Client: The target is a bacterial DUF5615 domain-containing protein: MFLANKNFPRPSILLLRAAGMPVKSIQEEFQGIMDEQVIQIATAEKLTILTFDKDYGELVFRYGAANPPSVIYFREKGHDPLFAGRTLVSLLLENGARFENAFTVIEQNSIRQRLYKTGDR

The starting minibinder is: QEEELELDDDTLTEEMVAQLKKKGYKLAIKNGMVWITDPDGTITMYKLTPEDLKEFARKFGLKVQ

Structure prediction before any mutation:
């Protein structure tokens, strides 16, 4: 289940929902809250954050306590407000990509994923 | 910060694949992408055309899943 941050395009939210993916929207339900609060909601409800803000890679460890929420960071907005939604739908349905317990960077032709560590070695 | 072989490039080239294999990265083709796992467990996935995937599989002996 996803949590779309305030900058995530509404057309992409609607596309994801139409493809059968539950998406909560900060803009619809929690307008005006801070990044810390976004992360706390995602942690409590086990939601994956959709964002264009790379700082979430650091912020989820700062504010997510022992259970940082997963993040999908889209490095490029694209020119089309459907770009992020189409990309994610394709990755989930056509490419079998999984996003749990990870910080994922989505680019035009590549996805880089760093899994969260369970402990220090 | 190492810059010799950065997987932050958006485009996968044949030269990158050769260097990745030499450096012990694990490569496979799965679900329309080249999956690259570094020794630390970081996963990078490149979406390529079906034609490029076929050529990379042939040239580098990558298993298709």
């Amino acid at each position: 289940m996803f949590l779309a941050n305030k900058n995530f395009p509404r057309p992409s939210i609607l596309l994801l929902r139409a493809a059968g993916m539950p998406v909560k929207s900060i803009q619809e339900e929690f307008q005006g809250i801070m990044d810390e609060q976004v992360i706390q909601i995602a942690t409590a409800e086990k939601l994956t954050i959709l964002t264009f803000d790379k700082d979430y890679g650091e912020l989820v460890f700062r504010y997510g306590a022992a259970n940082p929420p997963s993040v999908i960071y889209f490095r490029e907005k694209g020119h089309d407000p459907l770009f992020a939604g189409r990309t994610l739908v394709s990755l989930l349905l056509e490419n079998g990509a999984r996003f749990e317990n990870a910080f994922t960077v989505i680019e035009q032709n590549s996805i880089r994923q760093r899994l969260y560590k369970t402990g220090d070695r | 910060q190492e810059e010799e072989l950065e997987l932050d490039d958006d485009t996968l080239t044949e030269e990158m694949v050769a260097q990745l294999k030499k450096k012990g990265y694990k490569l496979a083709i799965k679900n329309g992408m080249v999956w690259i796992t570094d020794p630390d467990g970081t996963i990078t996935m490149y979406k390529l055309t079906p034609e490029d995937l076929k050529e990379f599989a042939r040239k580098f002996g990558l298993k298709v899943q």

Where do they meet?

Consultant: The binder's third strand pairs with the target strand running from I111 to L115. Beside it lie the target's N109 and S110, in a loop, and a helix carrying S90, L91 and N95. All structures and binding effects here come from computation, with no measurement behind them.

Client: Does D52P make this binder stickier to the target?

Consultant: Yes, far stickier, the predictions say. D52, in the binder's second helix, has no lasting target contact, whereas proline packs against target N109. Binder E55 also settles against N109, and M33 against target L91. Binder D10 loses hydrogen bonds to N109 but escapes the like charge of target E107. Proline's rigid ring may steady the helix and help seat it. This becomes the baseline.

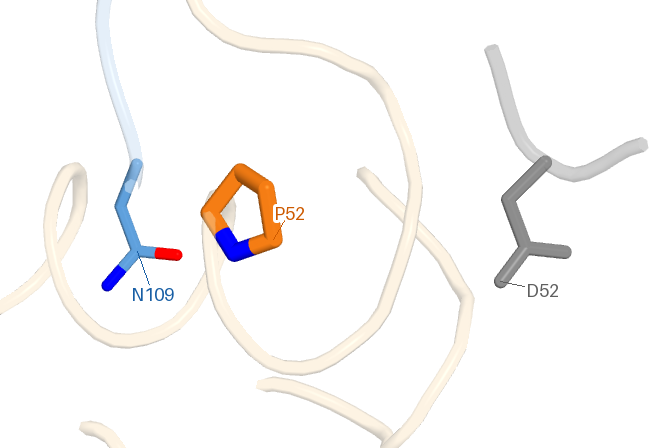
D52P beside target N109, with the old binder laid onto the new pose, the old side chain gray, the new one orange and target residues blue. Throughout, dashed lines are the polar contacts of just the one model drawn; the discussion ignores those that don't recur across predictions.

Client: Any binding benefit from N31I?

Consultant: None. It's a predicted liability, so N31 stays. Both residues pack on target N95 and hydrogen-bond to it through their backbone. Binder E55 gains a hydrogen bond to target N109 but nears the negative E107. Perhaps a branched, oily side chain also suits this binder loop poorly.

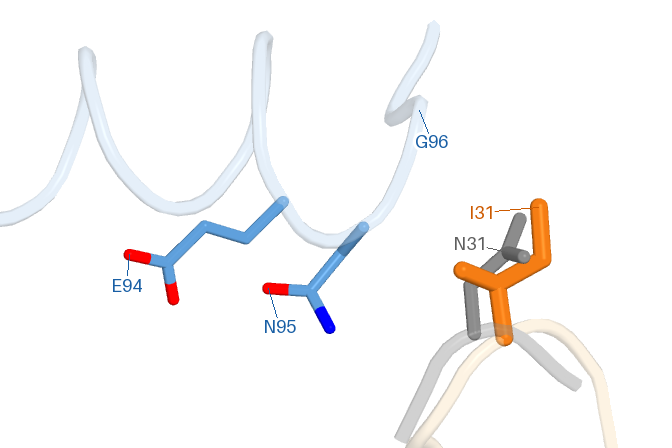
N31I with target E94, N95 and G96.

Client: True or false: M33L/W35Y would boost the binder's affinity for the target.

Consultant: True, predicted affinity goes up, and the pair joins the baseline. Both sit in the binder's second strand. M33 packs on target L91 and N95, while leucine here keeps only N95. Tyrosine, like tryptophan, just grazes target N95 and A97. These more compact residues may fit better beside the target helix, but neither can be credited alone.

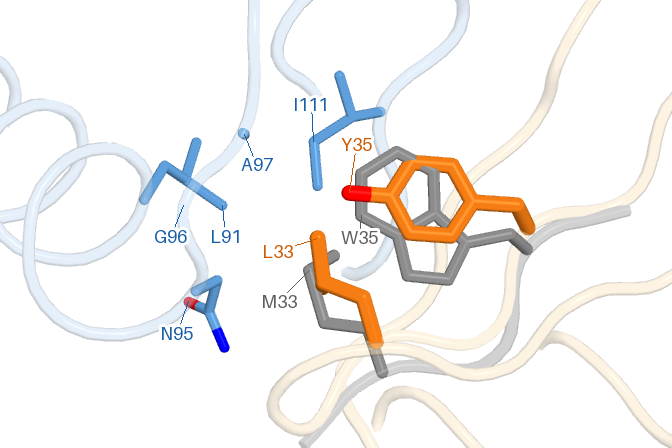
M33L/W35Y with target L91, N95, G96, A97 and I111.

Client: Characterise the effect of E55R on binding to the target.

Consultant: Unfavourable: modelled binding suffers, so E55 stays. Either side chain reaches from the second helix to pack on target N109, so the contacts don't explain the loss. Reversing the charge is a possible cause.

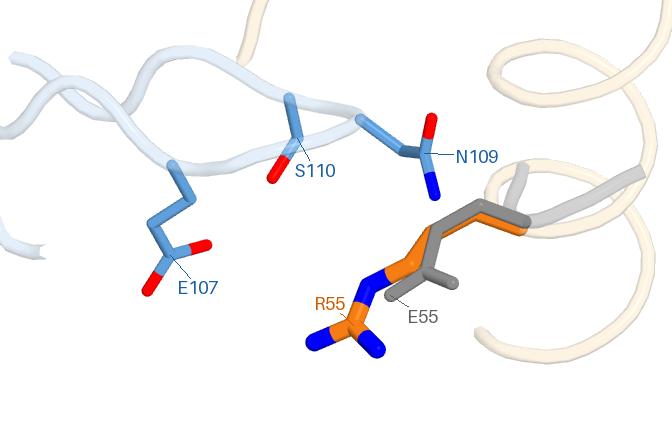
E55R with target E107, N109 and S110.

Client: Does I43W make the binder stickier?

Consultant: No, it is predicted to be far less sticky. I43, in the pairing strand, bonds backbone to backbone with target Q113 and packs on L115. With tryptophan, no reliable bound arrangement emerges. Its large rings probably cannot fit without disturbing the paired strands. I43 remains.

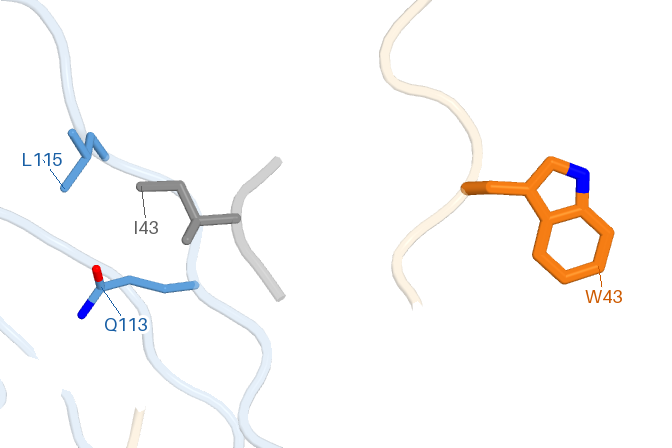
I43W laid onto the earlier design's pose, with target Q113 and L115.

Client: Any benefit from Y46D?

Consultant: None. It's a large predicted liability and is dropped. Y46, on the same strand, rests against target S110, while aspartate only brushes N109. Binder P52 also loses its packing on N109, although I43 gains some on target Q113. A short, charged side chain seems a poor replacement for the ring's broad surface, and aspartate generally sits badly in strands.

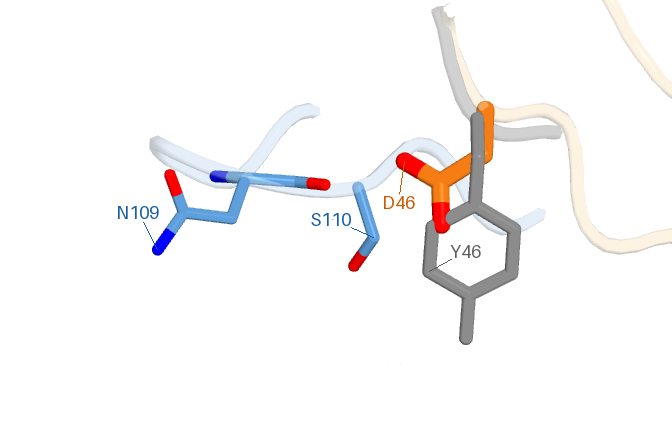
Y46D with target N109 and S110.

Client: True or false: F56M would boost affinity.

Consultant: True, computed affinity rises, and M56 enters the baseline. Neither residue at this second-helix position holds a contact with the target, so the interface offers no explanation. Flexible methionine might pack better within the binder.

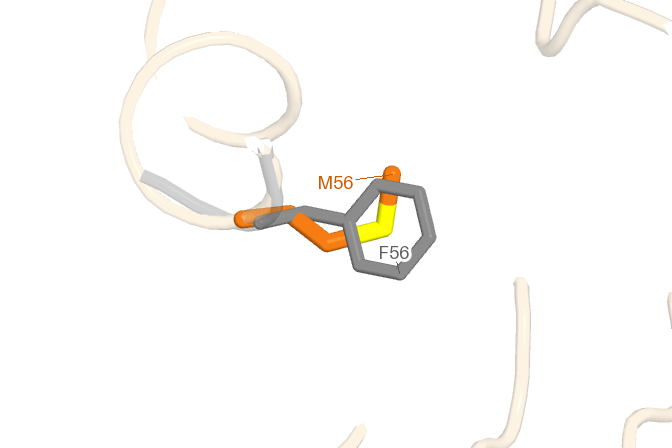
F56M, with no target residue close enough to show.

Client: How would you characterise T11N?

Consultant: Neutral: predicted binding is essentially unaltered. This step swaps one small polar residue for another in a binder loop, and neither engages the target. T11 stays.

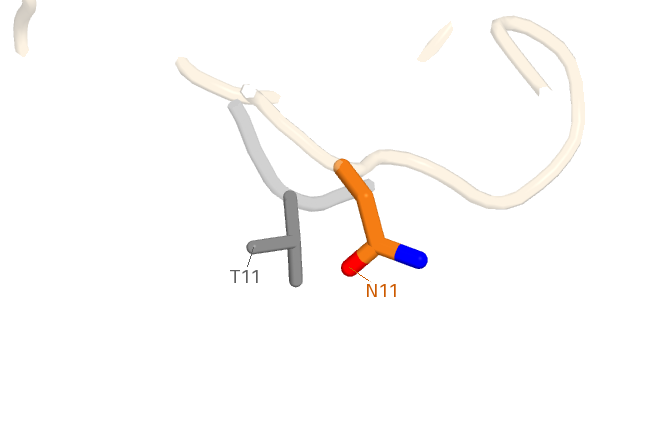
T11N, with no target residue within drawing range.

Client: Does E55D make it stickier?

Consultant: No, about equally sticky in the prediction, so E55 is retained. Aspartate preserves the packing on target N109 and adds a hydrogen bond to it. Since arginine fares worse, charge may matter more here than the acid's length.

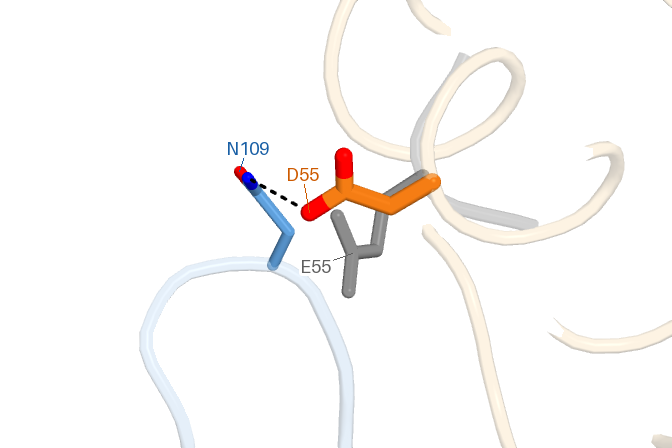
E55D with target N109.

Client: Any binding benefit from E14K?

Consultant: No benefit and no harm is expected. Neither side chain at this first-helix position has a steady hold on the target, which probably explains why reversing the charge is tolerated. E14 stays.

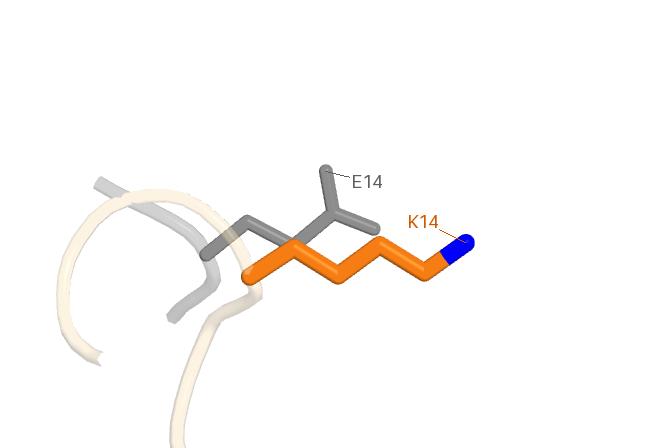
E14K, with no target residue near enough to appear.

Client: True or false: T42I would raise affinity.

Consultant: False; modelled affinity stays level. In the pairing strand, T42 hydrogen-bonds to target R114. Isoleucine packs against that arginine instead, and binder D40 loses its backbone bond to it. The new packing may offset the lost bonds. The baseline keeps T42.

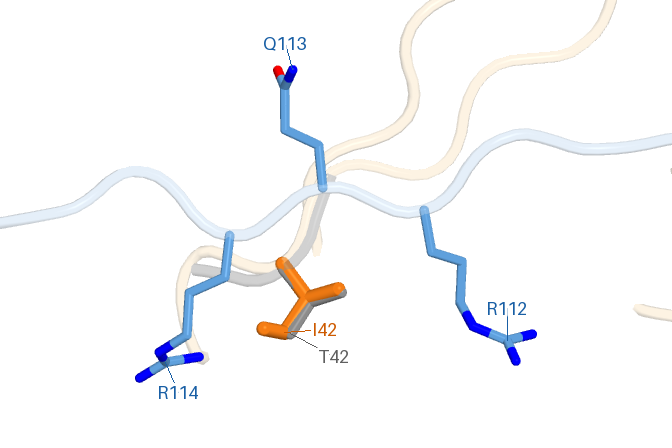
T42I with target R112, Q113 and R114.

Client: Characterise the effect of E51D.

Consultant: Neutral: computed binding hardly moves. Both acids only skim target N109 from the second helix, so shortening the side chain has little to disturb. E51 remains.

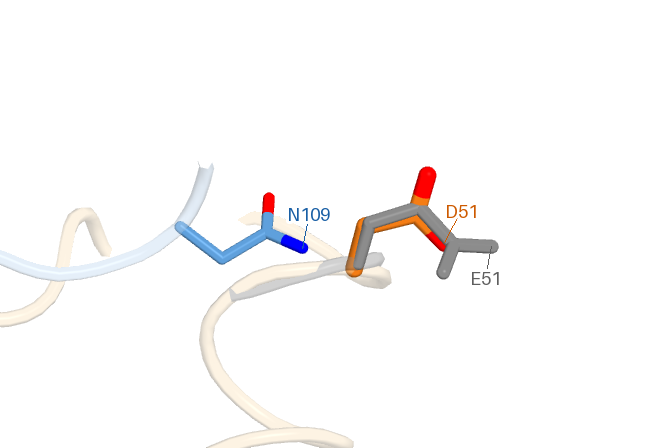
E51D with target N109.

Client: Is the binder stickier with D40K?

Consultant: No, it is predicted to be about as sticky. D40, in the loop before the pairing strand, forms a salt bridge and a backbone hydrogen bond with target R114. Lysine keeps only the backbone bond, so the salt bridge appears dispensable. D40 stays.

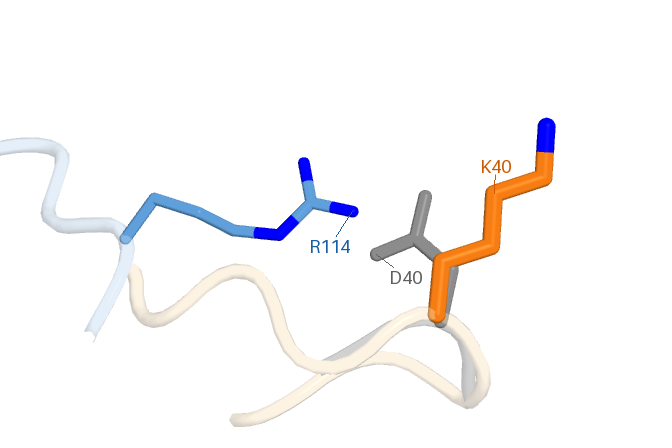
D40K with target R114.

Client: Any benefit from N31D?

Consultant: No predicted benefit, no harm, and N31 is kept. Aspartate has nearly asparagine's shape and maintains both the backbone bond and the packing with target N95. Given isoleucine's result, this loop seems to prefer a small polar residue.

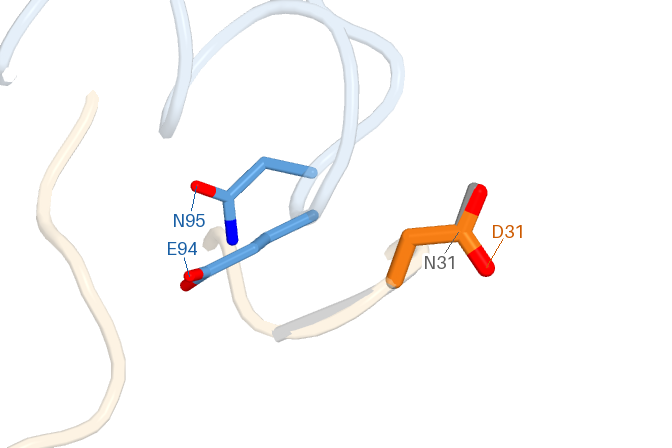
N31D with target E94 and N95.

Client: True or false: L33M/Y35W would boost affinity.

Consultant: False; predicted affinity goes down. This step restores the starting pair. In the current baseline L33 packs on both L91 and N95 of the target, as methionine does. Tryptophan loses tyrosine's light touch on target N95 and A97, while binder N31 gains a bond to the N95 backbone. These shifts explain little, but the comparison again favours L33 and Y35 together, and both stay.

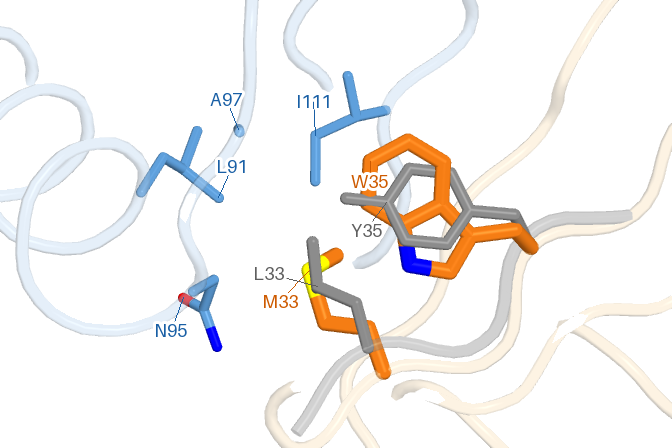
L33M/Y35W with target L91, N95, A97 and I111.

Client: Characterise the effect of E51A.

Consultant: Neutral: expected binding is much the same. Alanine grazes target N109 as glutamate does, and binder T42 loses its hydrogen bond to target R114. The charge at 51 seems unnecessary, though the baseline keeps it.

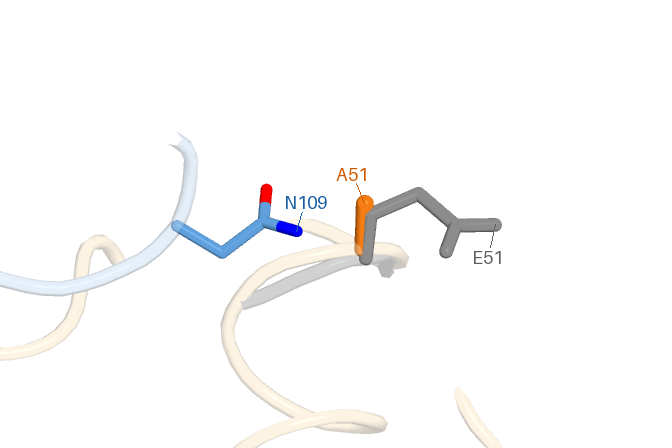
E51A with target N109.

Client: Does I43L make the binder stickier?

Consultant: No, less sticky by prediction, so I43 stays. Leucine preserves the backbone pairing with target Q113, but packs on Q113 instead of L115, and binder D40 loses its backbone bond to target R114. Leucine and isoleucine are the same size, so shape probably matters: branching next to the backbone suits a strand and may position isoleucine against L115.

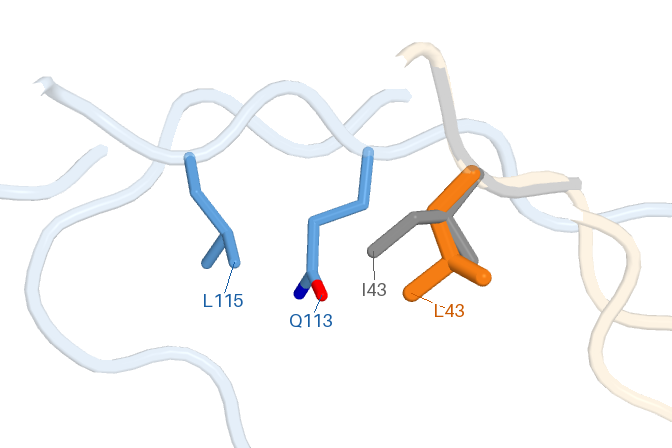
I43L with target Q113 and L115.

Client: Which design comes out best overall?

Consultant: The one carrying M33L/W35Y/D52P/F56M, predicted to bind far better than the start, with a confidently modelled interface: QEEELELDDDTLTEEMVAQLKKKGYKLAIKNGLVYITDPDGTITMYKLTPEPLKEMARKFGLKVQ

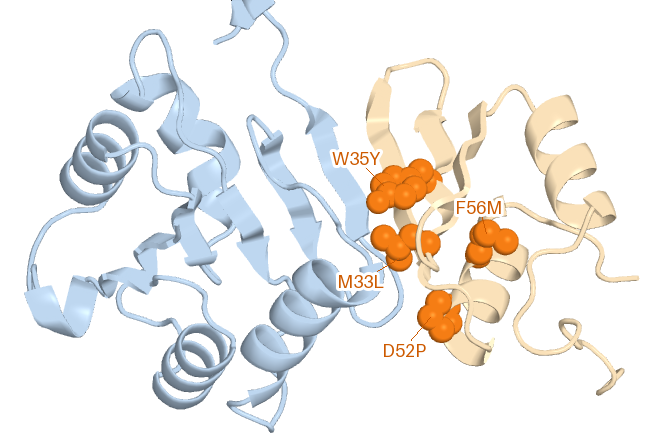
The whole final complex, with the target pale blue, the binder pale orange and side chains that differ from the start as orange spheres.

Client: What does this target want from a binder?

Consultant: The predictions favour a paired strand, with the backbones of binder I43 and M45 bonded to target Q113 and I111, and binder K47 bonded to target S90. They favour isoleucine at 43 against target L115, tyrosine's ring at 46 against target S110, and proline at 52 against target N109, with an acid at 55 alongside. By the target helix, they prefer a small polar residue at 31 and the L33/Y35 pair. Methionine at 56 helps without a steady target contact.

Binder positions 11, 14, 40, 42 and 51 tolerate the substitutions tried. The predictions argue most strongly against tryptophan at 43 and aspartate at 46, and also against leucine at 43, isoleucine at 31 and arginine at 55.